Engineer: The target is the c-di-GMP-binding flagellar brake protein YcgR from Halarsenatibacteraceae.

Target sequence: MGLENLNVNQDIDLEVKKGPYKGNYESRVADIKDEVIEILTPYREGNLVPLRQGLEVVIFFAGDTAAFKFISTVENRRSEPVPVLCLEKPEEDDLVKIQRRDHFRLEARKKVWYRAVDEDWEPAEEEFSETHTLDISGGGVKMLVPRDYDVVEGDFLELKLDIEEIEEVSIISEVVNKYNQPSIQDKKPLGIQFIDIDRDTRDLLMGWMFEYQRKLRRRGLL

Starting binder: QSAFEKYASMFFDWADWKIERGELSKDNLEEAYEEFAEEQEFDDEPSDDEVREIIRFASIFFR

Predicted structure:
Amino acid sequence: MGLENLNVNQDIDLEVKKGPYKGNYESRVADIKDEVIEILTPYREGNLVPLRQGLEVVIFFAGDTAAFKFISTVENRRSEPVPVLCLEKPEEDDLVKIQRRDHFRLEARKKVWYRAVDEDWEPAEEEFSETHTLDISGGGVKMLVPRDYDVVEGDFLELKLDIEEIEEVSIISEVVNKYNQPSIQDKKPLGIQFIDIDRDTRDLLMGWMFEYQRKLRRRGLL
Amino acid sequence: QSAFEKYASMFFDWADWKIERGELSKDNLEEAYEEFAEEQEFDDEPSDDEVREIIRFASIFFR
């Protein structure tokens, strides 16, 4: 949900893409009503910017972990008690949401070793099992495990990634998603989120990911 | 999801990583995007308008 992140008195950015007042402006939410969002009329060089009814505007605003954009139309203007623009409230499906989290996912088949650990992060299995990732991000991996591997969301795993400079580092992780498909014969995919990854390890992982991405592009061009 | 959202996510992660390393100032995200795009050697780059929006989103995140 996106609109619950927009509050009265919140700073917003406004872009006008066409017309004599094309440009970017800062404003603030004055009120949020059932069908409209009221924002303070923006100023440019000390003067009110006369954005007319029917003008399309683009609104950008921040939430805690994401930023949002929507396109709206000026439905009305009001000068009292203060100058405001009444903007059409968007539908939730029309919001563009960009999360700040580790959304960059690299499709890569890298070796990964895993074993179960308990709630105290102590080994619950003696031996590591080996598999491959389906993708890697700065915050986790998707990997294949045997179809009968007994895990549920919230279970903890210790991971080691076959990535140079960090292959000896244990990363405590949590099962966050079980994919029931696609299945590859006797395997199932698991979504894994890193919980205990130190800053130096994450730094090396990010460096590796962007270098690997560049290498893939170079090979694809050849 | 969309090509725009993909490149936005890549840039946000790259910029955050560089800022944490002290290799990038959040006050210069336009120059940062140019460096990012050059390093990644994209062949399907977003439009100029899309890049401006990516930078706008980044400025919100790093405010």

Analyst: All structures and binding outcomes here are computed, not measured.

Engineer: Predict the consequence of E5→Y/R56→W. E5, in helix 1, has no stable contact. R56, in helix 3, pairs with target D13, hydrogen-bonds to N24 and lies against F60.

Analyst: Probably much weaker engagement. The mutant cannot be placed reliably, so contacts offer no explanation. Either bulky ring might fit poorly.

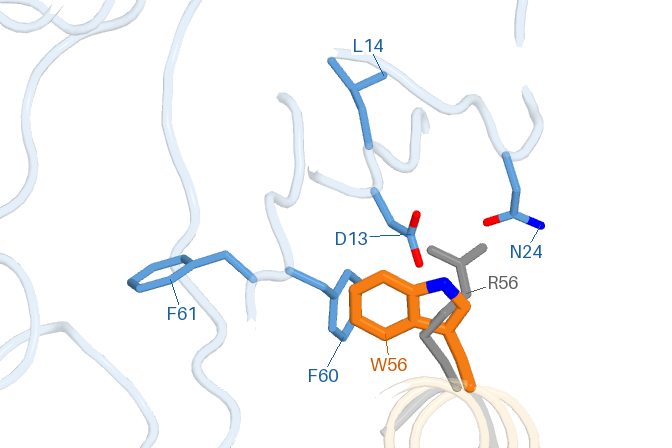
R56→W overlaid on the earlier pose near target D13, N24 and F60, with the old side chain gray, the new orange and target residues blue. Each close-up shows one of several predicted models, with close polar atoms joined by dashes; the text counts only contacts that most of the models share.

Engineer: Keep, cut or indifferent on W14→S/D44→Q? W14, in helix 1, rests on target F210, and loop residue D44 pairs with target R217.

Analyst: Cut; predicted binding worsens. Serine only grazes F210 and glutamine finds no partner. Lost aromatic burial or lost charge pairing could be responsible.

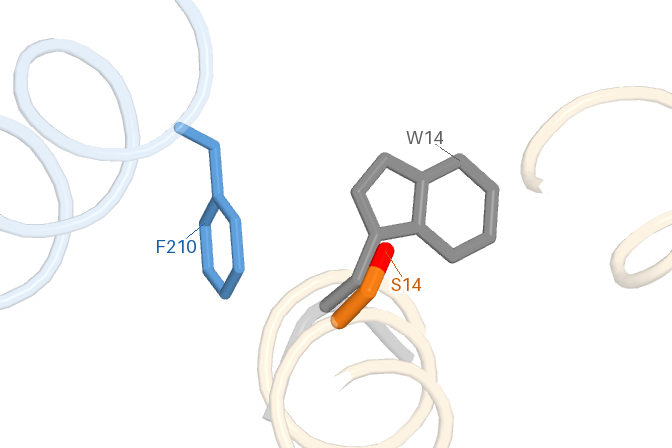
W14→S beside target F210.

Engineer: What would you anticipate from Q40→D/I60→G? Loop residue Q40 brushes target F210, Q213, R214 and R217, while I60, in helix 3, contacts target F60 and A62.

Analyst: A predicted decline. Aspartate skims R217 and L221, and glycine scarcely reaches A62. Glycine plausibly leaves a gap and loosens the helix, though either swap could contribute.

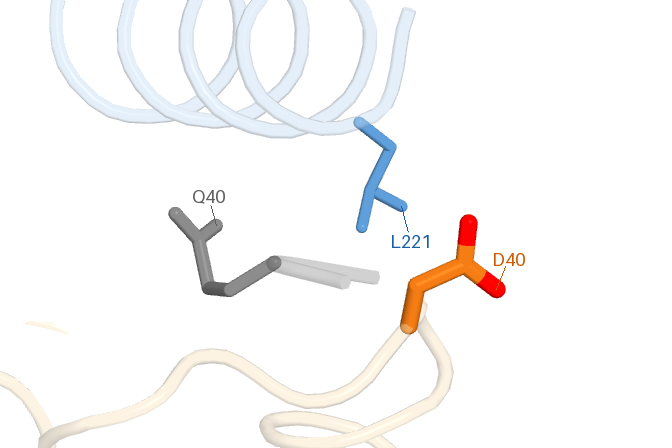
Q40→D near target L221, with the old binder overlaid on the new pose.

Engineer: What does W17→L/F62→E do? W17, in helix 1, hydrogen-bonds to target D203 and covers M206, G207 and F210. F62, in helix 3, leans on target R100.

Analyst: Probably no change in engagement. Leucine retains D203 and M206, while glutamate has no lasting contact. A new salt bridge from binder D13 to R100 may offset the losses.

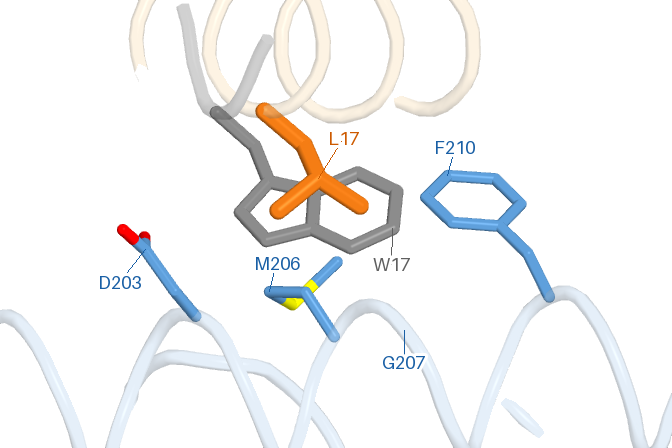
W17→L among target D203, M206, G207 and F210.

Engineer: Your call on F61→Q/F62→L? Both sit in helix 3 against target R100, and F61 also meets target A66, A67, I98 and Q99.

Analyst: Indifferent; predicted binding is flat. Glutamine keeps only R100 and leucine disengages. The contacts don't explain why losing so much costs so little.

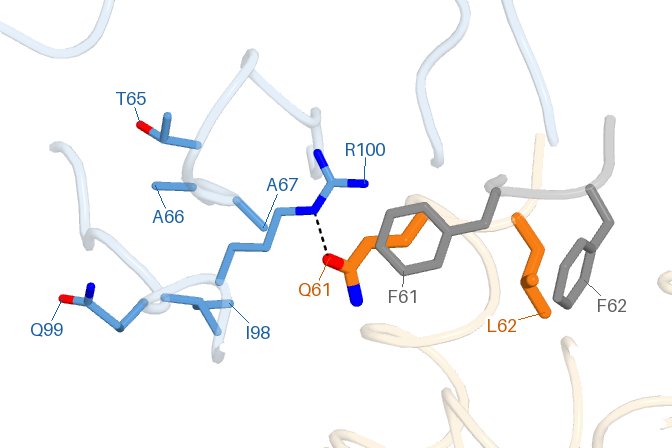
F61→Q/F62→L near target A66, A67, I98, Q99 and R100.

Engineer: And R21→L/R63→Y? R21, in helix 1, forms a salt bridge with target D203, and the terminal R63 forms one with target D13.

Analyst: I'd expect a decline. Leucine still touches D203 without pairing with its charge, and tyrosine has no steady partner. These acidic sites likely prefer positive neighbors.

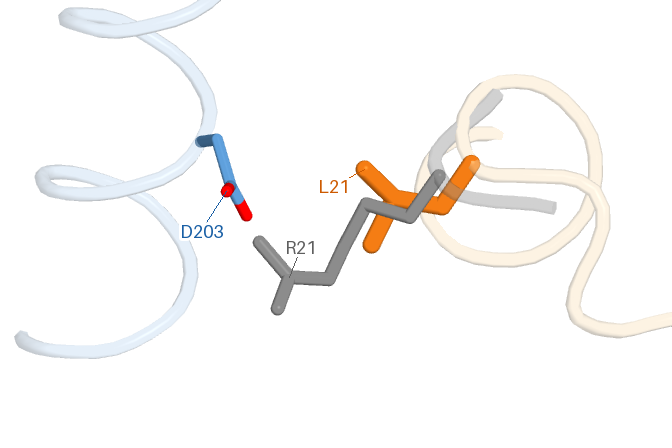
R21→L beside target D203.

Engineer: Predict E5→I/F57→G. E5 has no regular partner, whereas F57, in helix 3, lies across target F60, A67, F68, K69 and I98.

Analyst: Probably weaker engagement. Isoleucine picks up target V96, but glycine hardly meets F60 and A67. Uncovering this largely hydrophobic patch is the likelier cost.

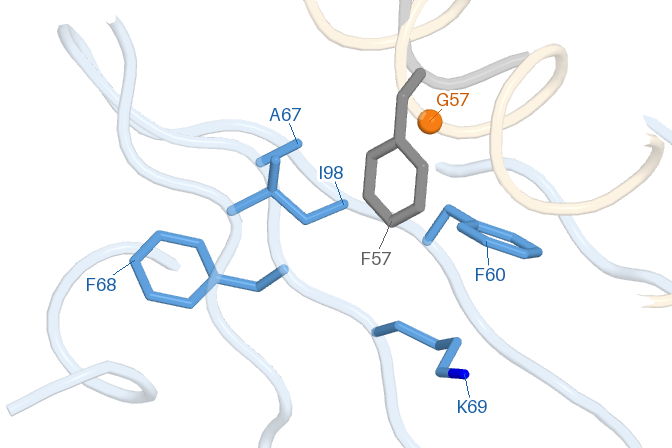
F57→G amid target F60, A67, F68, K69 and I98.

Engineer: Keep or cut F12→L/F57→L? F12, in helix 1, touches target I98, and F57 covers that same hydrophobic patch.

Analyst: Keep; predicted binding improves, and this becomes the baseline. L12 retains I98, and L57 retains F60, A67 and F68. Binder E5 gains target V96, and binder D16 settles against R100. Smaller hydrophobic side chains may seat the helices better, though neither swap is isolated.

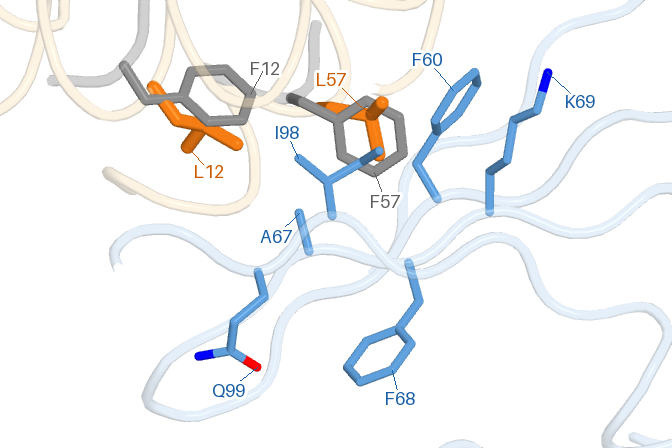
F12→L/F57→L near target F60, A67, F68, K69 and I98.

Engineer: What do you anticipate for E5→F/D13→Y in helix 1? E5 now contacts target V96 and I98. Binder D13 touches target R100 and F104, hydrogen-bonding to the latter's backbone.

Analyst: A steep predicted decline, with no dependable pose. The rings may crowd the interface, and tyrosine could disrupt that hydrogen bond, but both ideas are speculative.

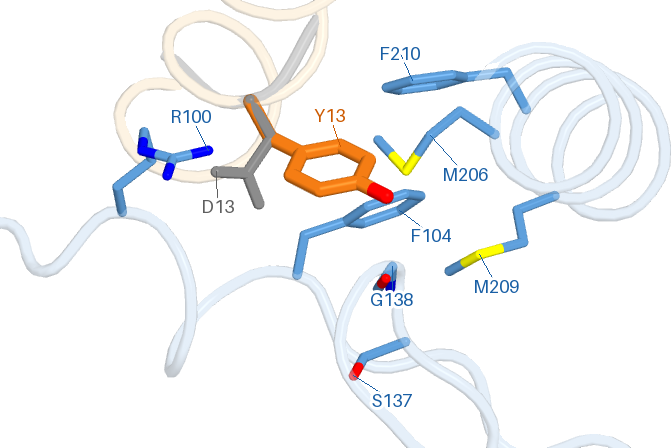
D13→Y overlaid on the earlier pose near target R100, F104, M206 and F210.

Engineer: What follows from E20→P/R21→L in helix 1? E20's backbone hydrogen-bonds to target R199, its side chain lies near the like-charged D203, and R21 pairs with D203.

Analyst: Probably much weaker engagement. Proline only brushes R199, and leucine only brushes D203. Proline may distort the helix, compounding the lost salt bridge.

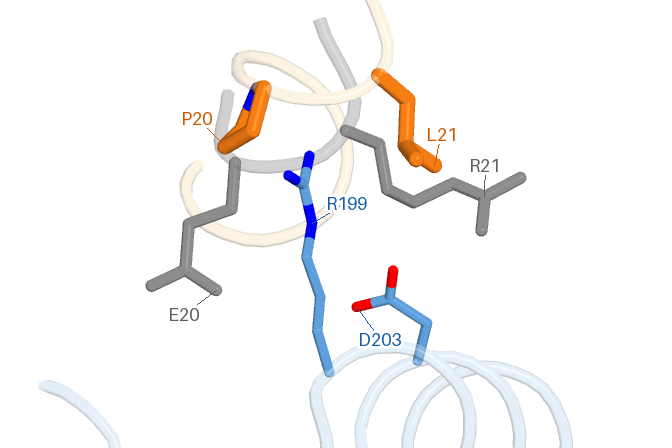
E20→P/R21→L beside target R199 and D203.

Engineer: Give me a call on F4→Q/R52→Y. F4, in helix 1, rests against target K69. R52, in helix 3, pairs with target E15 near the like-charged K17.

Analyst: Cut; predicted binding worsens sharply. Glutamine disengages, tyrosine hydrogen-bonds to target N24, and binder E5 loses V96 and I98. The new bond apparently cannot replace the lost packing and charge pair.

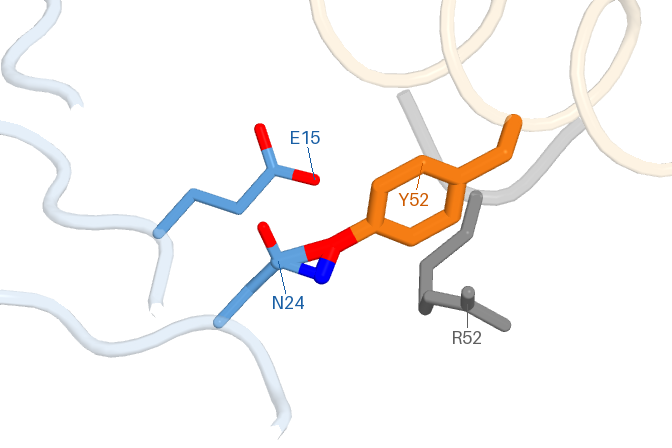
R52→Y near target E15 and N24.

Engineer: How would Y7→N/I60→V fare? Y7, in helix 1, has no consistent contact. I60 now touches target I12, F61 and A62.

Analyst: A predicted improvement, so both swaps join the baseline. Valine contacts target D13, F60, F61 and A62, while asparagine grazes R217. Binder M10 and Q40 engage R217, and L57 reaches I98. Trimming bulk may allow a closer fit, though the credit can't be divided.

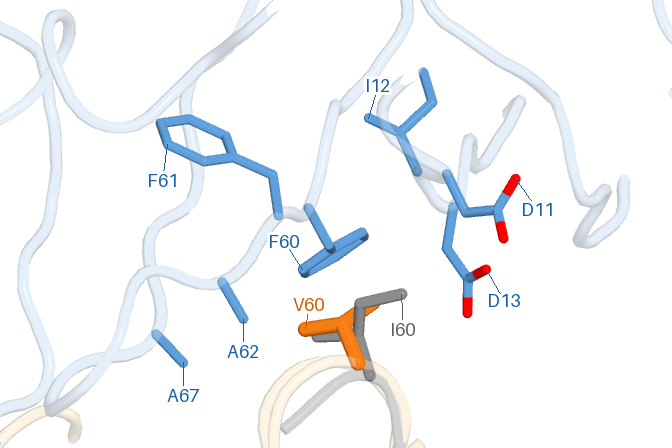
I60→V among target I12, D13, F60, F61 and A62.

Engineer: Predict S9→A/D49→S. S9, in helix 1, hydrogen-bonds to target Q99's backbone. D49, in helix 3, pairs with target K17 close to the like-charged E15.

Analyst: Probably no change. Alanine skims I98, and serine hydrogen-bonds to K17. Relieving repulsion from E15 may balance what is lost.

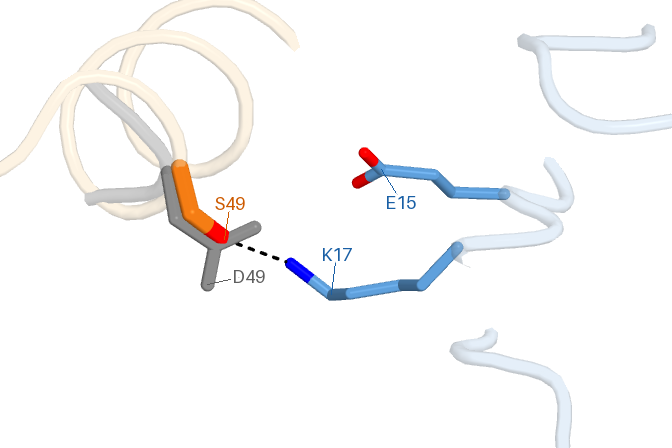
D49→S beside target E15 and K17.

Engineer: Your call on D13→E/R63→E? Binder D13 sits against target F104, and R63 forms salt bridges with target D13 and E26.

Analyst: Cut; predicted binding worsens greatly, and no reliable pose emerges. Reversing R63's charge beside acidic residues plausibly causes repulsion, although the longer side chain at 13 could also interfere.

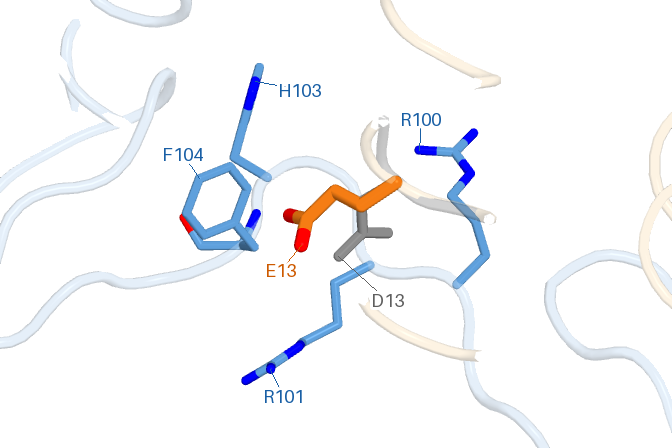
D13→E overlaid on the earlier pose near target R100, R101, H103 and F104.

Engineer: What about Q40→W/R56→M? Q40 hydrogen-bonds to target R217, while R56 pairs with target D13 and contacts N24 and F60.

Analyst: I'd expect essentially no change. Tryptophan finds target F104, F210 and Q213, and methionine keeps arginine's neighbors without the salt bridge. New packing may compensate for the polar bonds.

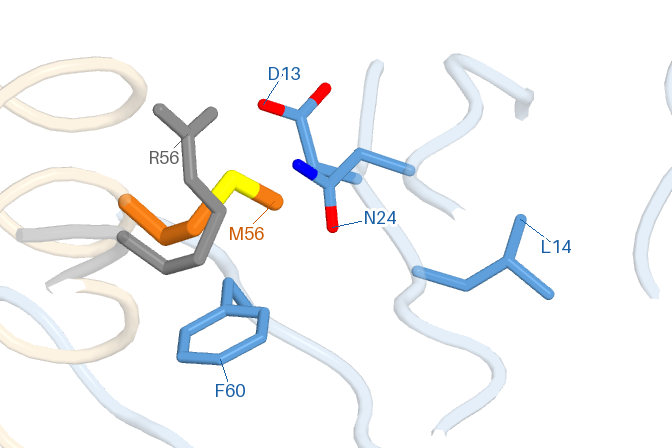
R56→M near target D13, N24 and F60.

Engineer: Predict R56→A/V60→I. R56 has those same contacts, and V60 meets target D13, F60, F61 and A62.

Analyst: Probably no change in engagement. Alanine retains F60, and isoleucine touches target I12, F60 and F61. Binder D16 and E20 gain salt bridges to target R101, possibly compensating. R56's charge looks dispensable here.

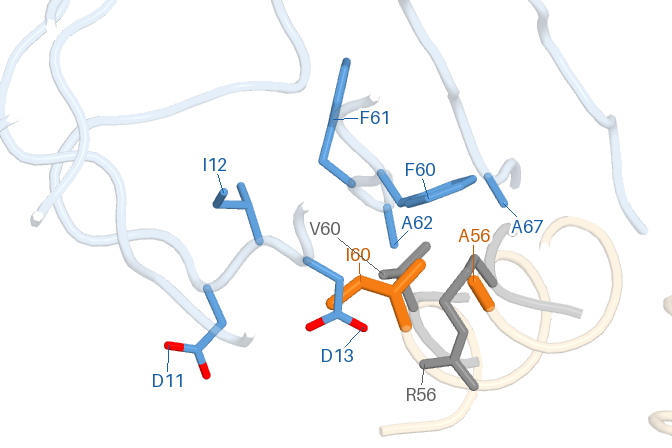
R56→A/V60→I near target I12, D13, F60, F61 and A62.

Engineer: Keep or cut L12→M/E53→L? L12 touches target I98. E53, in helix 3, pairs with target K17 and K69 and rests on F60, near the like-charged E15.

Analyst: Cut; predicted binding worsens. Methionine adds target R100, but leucine keeps only K69, and binder E5 loses V96 and I98. Removing the acid between the lysines is a likely cost.

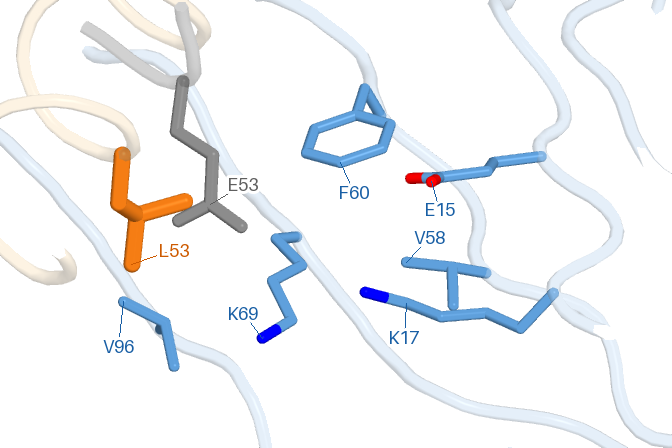
E53→L among target E15, K17, F60 and K69.

Engineer: Which design comes out best?

Analyst: The baseline carrying Y7→N/F12→L/F57→L/I60→V, predicted to bind far better than the start, with a confidently modelled interface.

Final binder: QSAFEKNASMFLDWADWKIERGELSKDNLEEAYEEFAEEQEFDDEPSDDEVREIIRLASVFFR

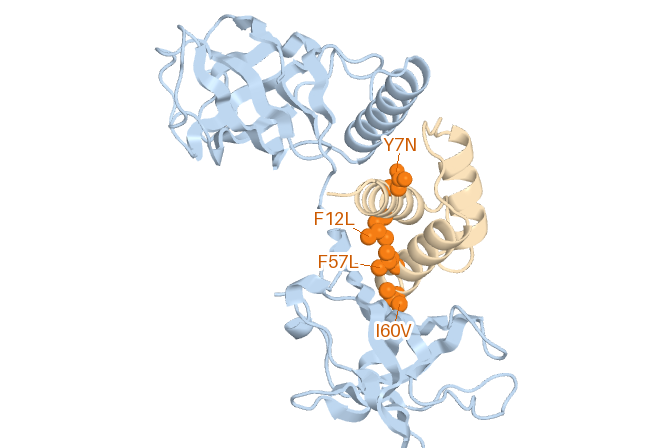
The final complex, with the target pale blue, the binder pale orange and side chains that differ from the start as orange spheres.

Engineer: What does this target want from a binder?

Analyst: The predictions favor medium-sized hydrophobic side chains at binder positions 12, 57 and 60, covering the target's strands around F60, A67 and I98. They also favor keeping binder W14 on target F210, and F4 on K69. Complementary charges appear useful at the edges: binder R21, R52 and R63 facing target D203, E15 and D13/E26 respectively, and binder E53 between the target's lysines. Binder positions 9, 17, 40, 49, 56, 61 and 62 each tolerate at least one replacement.

The predictions argue against glycine at 57 or 60, proline at 20, aromatics at 5, replacing binder D13 and reversing the charge at 63. Every mutant combines two swaps, so these preferences for single positions remain inferences.